Client: The target is a bacterial FAD-binding FR-type domain-containing protein, possibly just one domain of it.

Its sequence is: MAKLRVEMEIERATMELPDTKTLRLKWPEDYPVDFLTGQFITVYWPHKQKHKRAYSLSSSALDRGHFEITIKRDGKMGTSLVDWAEEGDSLWVIEPTGKFLPVLDPPDKHLICIAGGSGVTPFRAFVREATQLKLATKITVLYSVRTTHDVIFDEEFRALEKENPNFEFLVTCTRLADNDPWEGRRGRIDAAWVKEQVGDLENTIFYACGPNALVDFSTNLVRDGLGVGKEQMLIEKWG

The starting design, an 81-residue minibinder, is: LKDIDDLTPREQIEYLIKVIEEQLKENGGLMTKKERKNFEKLLSKTKKIGEKPELSYDDEFDLFIVYRALKQGIEKLEARK

A model of the two together, with the target as the first chain:
């Protein structure tokens, strides 16, 4: 079956960081697609389908009438979107797919979400859905960034922590100079830090999303170091 | 600025060079120093693409981006008249 492709207007463009932009893509009337939080869409400029690229939805399935994607300035397509996509432009959208989904039903799990770079994007959607539905699901996001200037969604996640007592947003910076001010953690994600977040291991689902090196390292750390099976860890690589 | 989707890539190159050169000549006085440098970069990039004996899909994508950048630049200048 051929996947549905439709043209969507960019109704909002928001710079998250100097190199990172969120686009809100308005559904056309009668858009027929159901989707699940955590899925991705594939977009391309009109007539430029050879340069299509997949992006995780940063909005949740509860956000009707539009999709949001968050784009880091990287490669030809990502650079073009960050630099030149404006409100009123159109992108073609290939319908959502993917199996990188939060386990929110039953709402008794602990989701430990390991992110690097723009890989935090699906976790914004996870947290927004759980928060809007007032779920008891515990979500801990461990976000590895180079510096404090690279934290995508920082203000939004801090507001969500205040709203949702079951959400924790933990950031580690890997490339701060010694004199850079930072009250949070420094260094790479390691087994000790991940282990500190685990309460009931049998009730924990691990997610990793980001650059290949981060996802591979996190997979080895969790599966080999904690001995969890495939069903307890989901991964998605963007690099 | 006319829609370039009906033009072949070679026709797009010719058209874009023409429009950029016209803007630099006729509306240069409306440009900031940075804006003039940006128009000159678009011109140089378009000419470099045109020197290739065969154009790739990457080249066609780059022409599309030149067009978009040029359109935005022209709209800014027109708003100042």
């Amino acid at each position: 079956m051929a996947k549905l492709r439709v043209e969507m207007e960019i109704e909002r463009a928001t710079m998250e960081l100097p190199d990172t932009k969120t686009l809100r893509l308005k559904w056309p009337e009668d858009y027929p697609v159901d989707f699940l939080t955590g899925q991705f869409i594939t977009v391309y400029w009109p007539h430029k389908q050879k340069h299509k690229r997949a992006y995780s939805l940063s909005s949740s399935a509860l956000d009707r009438g539009h999709f949001e994607i968050t784009i880091k300035r990287d490669g030809k397509m990502g650079t073009s979107l960050v630099d030149w996509a404006e409100e009123g432009d159109s992108l073609w959208v290939i319908e959502p797919t993917g199996k990188f989904l939060p386990v929110l039903d039953p709402p008794d799990k602990h989701l430990i979400c390991i992110a690097g770079g723009s890989g935090v994007t699906p976790f914004r959607a996870f947290v927004r859905e759980a928060t809007q539905l007032k779920l008891a699901t515990k979500i801990t996001v461990l976000y590895s960034v180079r510096t404090t200037h690279d934290v995508i969604f920082d203000e939004e996640f801090r507001a969500l922590e205040k709203e949702n007592p079951n959400f924790e947003f933990l950031v580690t910076c890997t490339r701060l100079a010694d004199n850079d001010p930072w009250e949070g953690r420094r260094g790479r994600i390691d087994a000790a830090w991940v282990k500190e977040q685990v309460g009931d291991l049998e009730n924990t689902i691990f997610y990793a999303c980001g650059p290949n090196a981060l996802v591979d390292f996190s997979t080895n750390l969790v599966r080999d170091g904690l001995g969890v099976g495939k069903e307890q860890m989901l991964i998605e690589k963007w690099g | 600025l006319k829609d370039i989707d009906d033009l072949t890539p070679r026709e797009q190159i010719e058209y874009l060079i023409k429009v950029i050169e016209e803007q630099l000549k006729e509306n240069g006085g409306l440009m900031t120093k940075k804006e003039r440098k940006n128009f000159e970069k678009l011109l140089s990039k378009t000419k470099k693409i045109g020197e290739k004996p065969e154009l790739s899909y990457d080249d066609e994508f780059d022409l599309f981006i030149v067009y978009r950048a040029l359109k935005q630049g022209i709209e800014k200048l027109e708003a100042r008249k």

What is the site like?

Consultant: It combines the target's loop residues W45, H47, K48, K50, H51 and E86 with its helical residues K76, M77, S80 and W84. The binder meets it mainly through helix 3. All structures and binding effects here are computed predictions, not laboratory measurements.

Client: The first step is F64H. The binder's F64, in helix 3, rests against target W45 and K48. What happens?

Consultant: The mutation is predicted to destabilize the complex, so the starting design remains the current lead. H64 keeps both neighbours, while binder R68 trades its hydrogen bond to the target's W84 backbone for packing against that residue. A smaller, more polar ring probably covers this patch less well.

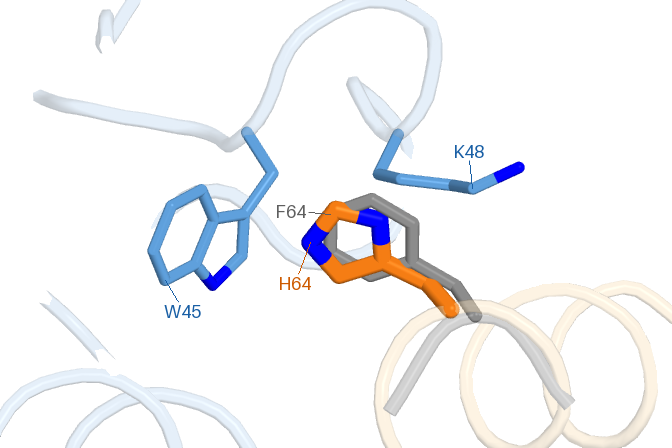
F64H beside target W45 and K48, with the old side chain gray, the new one orange and target residues blue. Only one of the repeated predictions is pictured each time, with dashes for its possible hydrogen bonds; a bond that most other predictions lack is treated as absent in the text.

Client: What about R68L? In helix 3, R68 touches target W45, hydrogen-bonds to the W84 backbone and forms a salt bridge with D89.

Consultant: The predicted effect is positive, and this becomes the current lead. L68 gives up the polar links and lies against both W45 and W84. A hydrophobic side chain may suit these tryptophans better than a flexible, charged one.

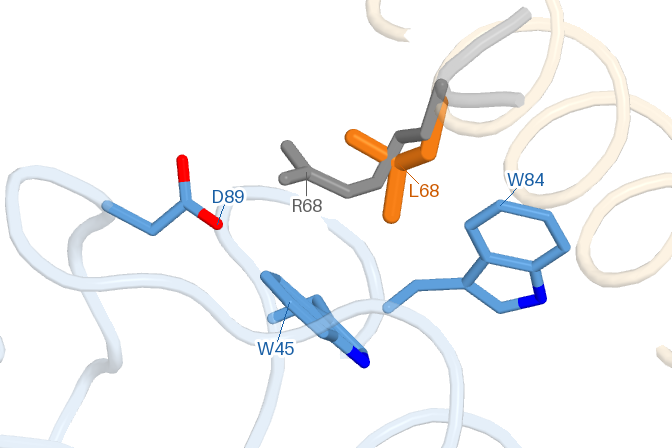
R68L with target W45, W84 and D89.

Client: And D58R? Early in helix 3, D58 hydrogen-bonds to target H51 and leans on K76.

Consultant: It is predicted to be very harmful. R58 only grazes those residues. Binder Y57 gains a backbone hydrogen bond to target H51, but binder Q72 loses its bond to target W84 and its packing with E86. Arginine is probably too long here, and its charge faces a lysine.

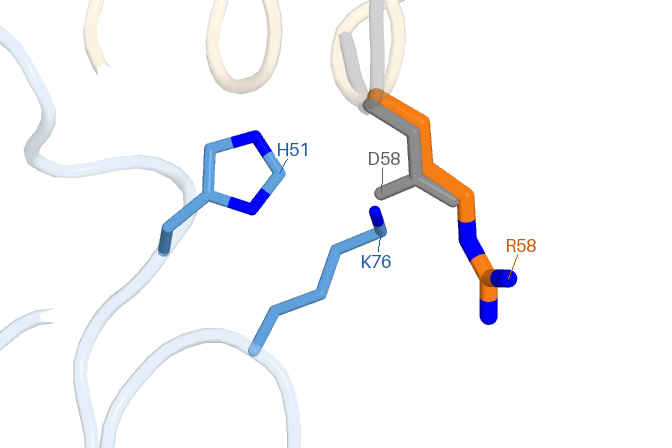
D58R with target H51 and K76.

Client: How does D58P fare, replacing the same partner of target H51 and K76?

Consultant: Proline is predicted to destabilize the complex greatly. It hardly reaches either residue, and binder F61 loses contact with target K48. Both replacements remove aspartate's hydrogen bond and negative charge, suggesting that these matter.

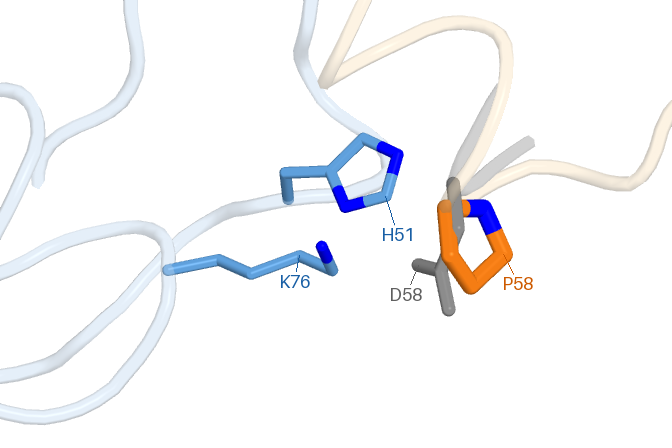
D58P with target H51 and K76.

Client: A69, in helix 3, sits against target W84. What does A69Y do?

Consultant: The predicted effect is strongly negative. The binder cannot be placed reliably, so there are no new contacts to interpret. Tyrosine may simply be too large for the space.

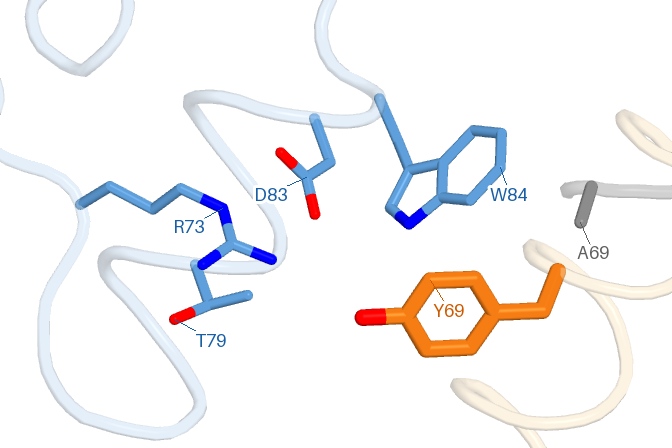
A69Y with target R73, T79, D83 and W84.

Client: The binder's own K48, in helix 2, has no lasting contact with the target. What of K48E?

Consultant: It is predicted to be harmless, but offers no gain and is not kept. E48 makes no consistent contact either, which probably explains why reversing the charge matters little.

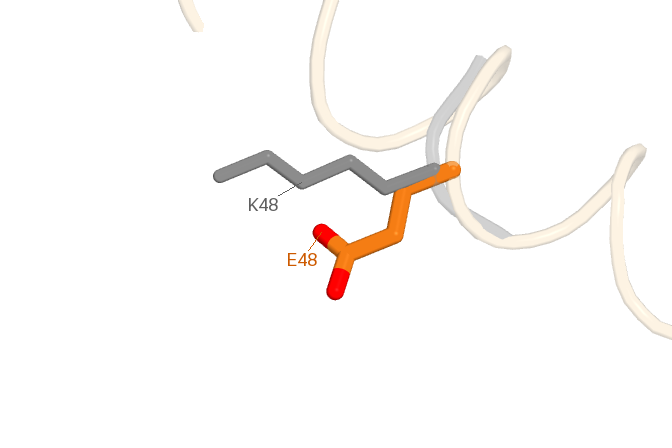
Binder K48E, with no target residue near enough to draw.

Client: What if A69V replaces the alanine touching target W84?

Consultant: That is predicted to be harmful. V69 still meets W84, but binder L68 and Q72 stop packing against it. Taken with the tyrosine result, this suggests that a small residue lets its neighbours approach the tryptophan.

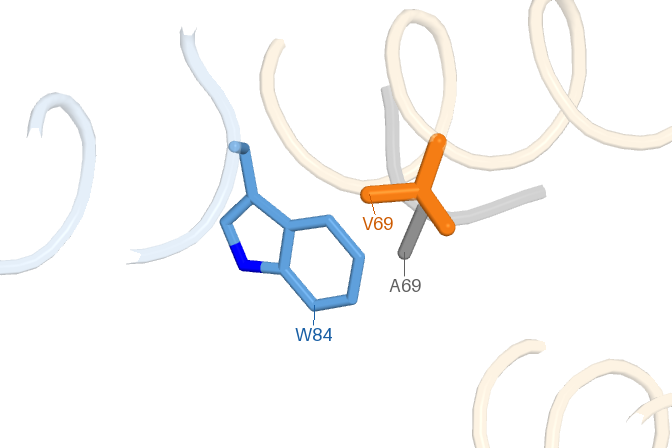
A69V with target W84.

Client: D62, in helix 3, forms a salt bridge with target K76. How does D62R come out?

Consultant: It is predicted to destabilize the complex severely, and no dependable binding arrangement emerges. The likely cause is that attraction to the lysine turns into repulsion.

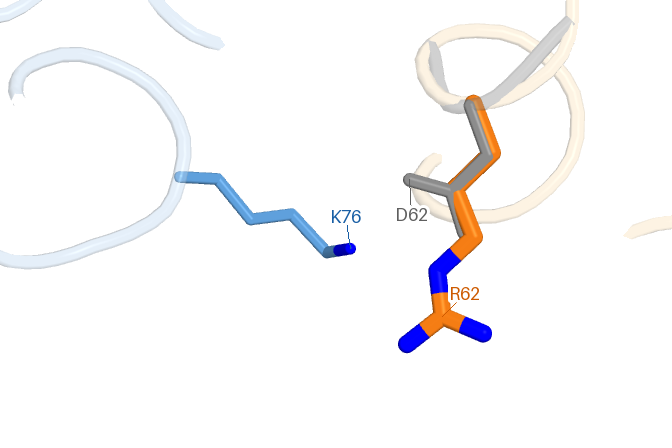
D62R laid onto the earlier design's pose, with target K76.

Client: The current lead's L68 contacts target W45 and W84. What about L68Y?

Consultant: Tyrosine is predicted to be very harmful, leaving the binder's placement uncertain. Its broad, rigid ring may not fit where leucine or a flexible arginine can.

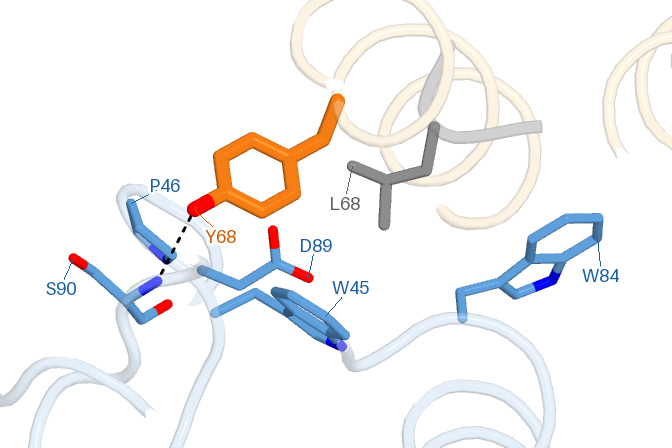
L68Y with target W45, P46, W84, D89 and S90.

Client: And L68S, beside those same tryptophans?

Consultant: Here too the predicted effect is strongly negative, with no trustworthy model of the complex. Serine probably offers too little nonpolar surface. Across the variants, this position seems to prefer a medium-sized aliphatic side chain, and L68 stays.

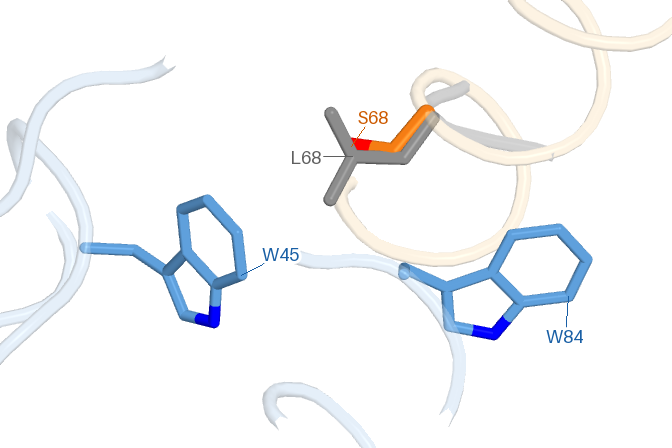
L68S laid onto the earlier design's pose, with target W45 and W84.

Client: Q72, in helix 3, touches target W84 and E86, hydrogen-bonding to the W84 backbone and to E86. What does Q72V do?

Consultant: The mutation is predicted to destabilize the complex. V72 retains only the packing against W84, although binder K71 gains a salt bridge to target D89. Valine's side chain cannot form hydrogen bonds, which probably accounts for the cost.

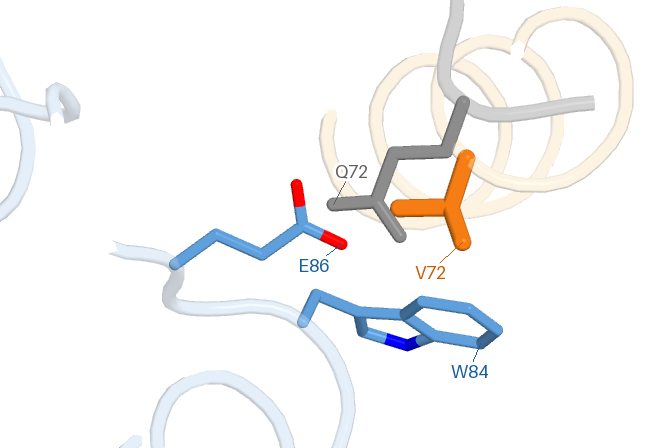
Q72V with target W84 and E86.

Client: I65, in helix 3, lies against target S80 and W84. How does I65V fare?

Consultant: This step is predicted to stabilize the complex, so the current lead now carries R68L and I65V. V65 only brushes S80 and W84, and the contacts do not explain the gain. Trimming the side chain might relieve crowding.

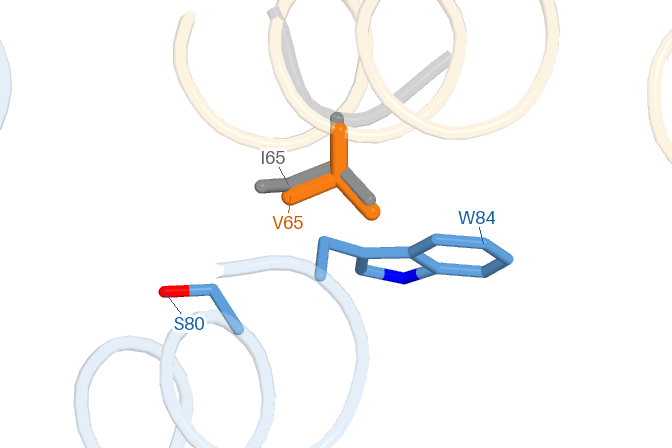
I65V with target S80 and W84.

Client: In the current lead, loop residue D5 touches target H47 and hydrogen-bonds to it. What about D5N?

Consultant: The predicted effect is neutral, and D5 stays. N5 keeps the packing without the hydrogen bond, so that bond probably contributes little.

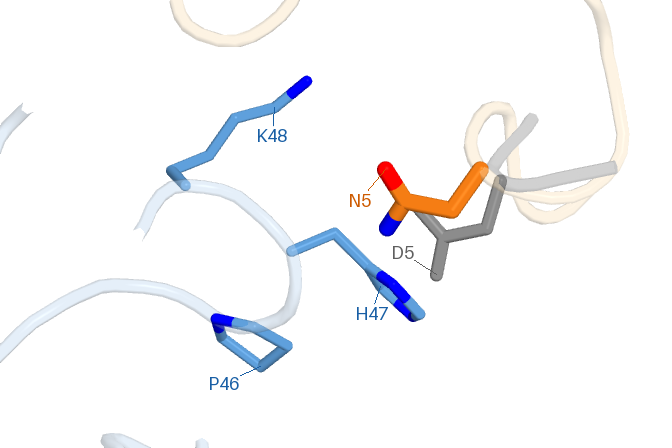
D5N with target P46, H47 and K48.

Client: F64 still rests on target W45 and K48. What does F64H do in this background?

Consultant: This time it is predicted to be very harmful. H64 keeps both contacts, but binder F61 loses target K48, while binder K71 pairs with target D89. Both attempts suggest that this patch prefers the more hydrophobic ring.

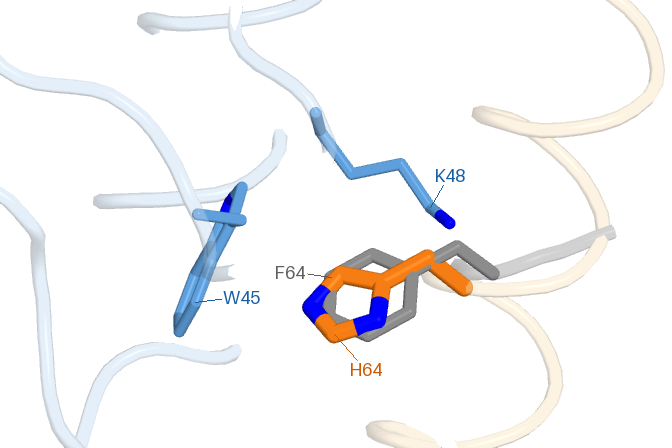
F64H with target W45 and K48.

Client: E75, in helix 3, sits near the similarly charged target E86. What comes of E75R?

Consultant: It is predicted to be harmless without being helpful, so it is not carried forward. R75 forms a salt bridge with E86, and binder K71 forms one with target D89. Such pairs may gain little when water competes for the charges.

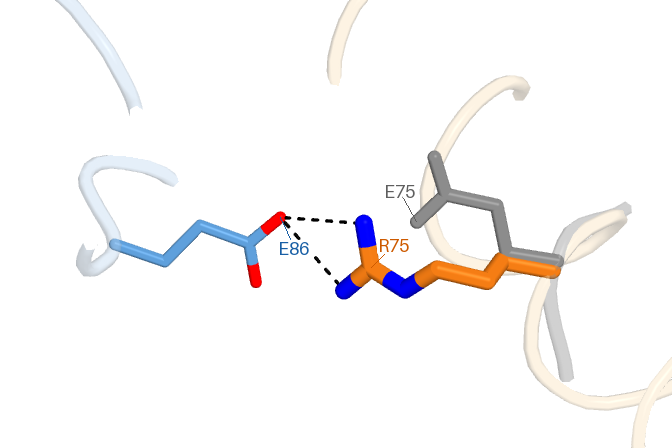
E75R with target E86.

Client: Y57, in helix 3, leans on target K50. And Y57D?

Consultant: Predicted stability is essentially unchanged, and the current lead stands. D57 still touches K50 and adds a salt bridge, perhaps just offsetting the loss of the aromatic surface.

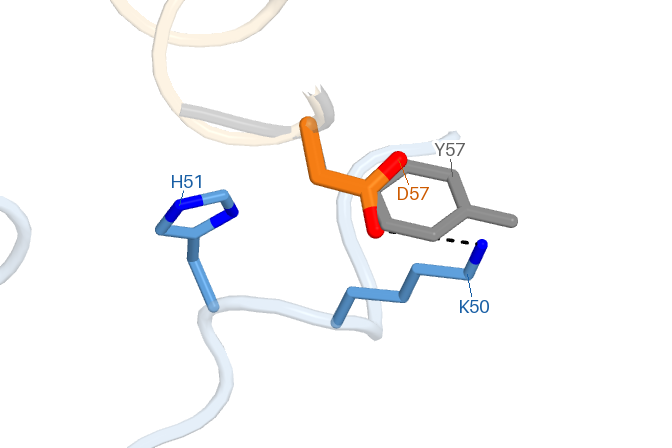
Y57D with target K50 and H51.

Client: Q72 now touches target W84 and E86 and hydrogen-bonds to the W84 backbone. What about Q72M?

Consultant: The predicted effect is negative. M72 contacts both residues but lacks the hydrogen bond. Valine loses it too, which points to glutamine's amide as the useful feature.

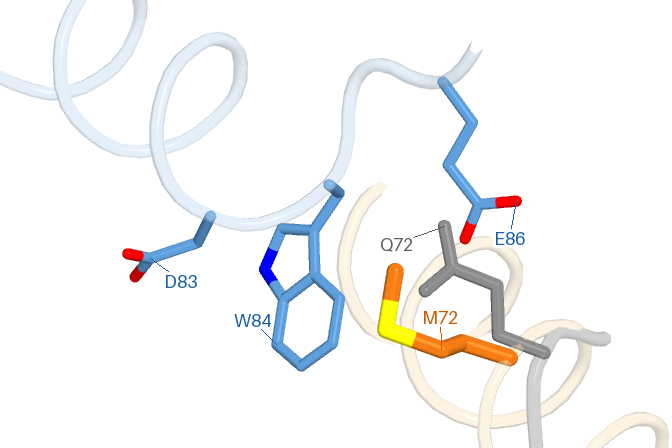
Q72M with target D83, W84 and E86.

Client: Which design is best overall?

Consultant: The one carrying R68L and I65V. Its interface is modelled with confidence, and its complex is predicted to be far more stable than the starting one.

Its sequence is: LKDIDDLTPREQIEYLIKVIEEQLKENGGLMTKKERKNFEKLLSKTKKIGEKPELSYDDEFDLFVVYLALKQGIEKLEARK

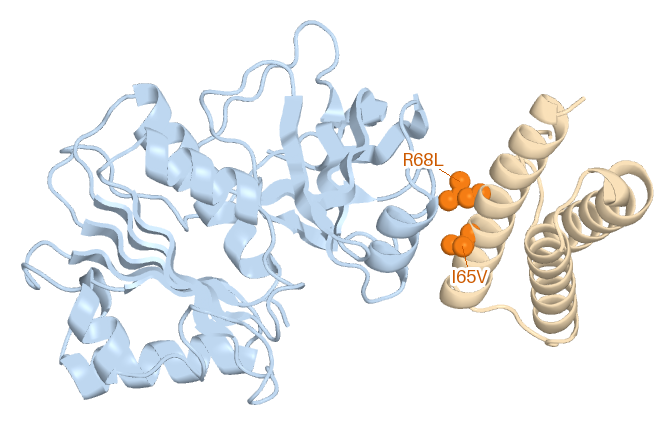
The whole final complex, with the target pale blue, the binder pale orange and the changed side chains, L68 and V65, as orange spheres.

Client: So what does this target want from a binder?

Consultant: The predictions favor a helix with a closely fitted hydrophobic face. Binder F61 contacts target W45, K48, H51, K76, M77 and S80, so it looks central, though no step tests it. They favor phenylalanine at binder position 64 against target W45 and K48, leucine at 68 against both tryptophans, and compact residues near target W84: valine at 65 and alanine at 69.

Around that face, they favor specific polar links: binder D58 to target H51, binder D62 to target K76, and binder Q72 to the target's W84 backbone. The mutations tried at binder positions 5, 48, 57 and 75 make little predicted difference, even when they add salt bridges.

The choices to avoid, by these predictions, are arginine at 58 or 62, proline at 58, histidine at 64, tyrosine or serine at 68, extra bulk at 69, and nonpolar replacements at 72.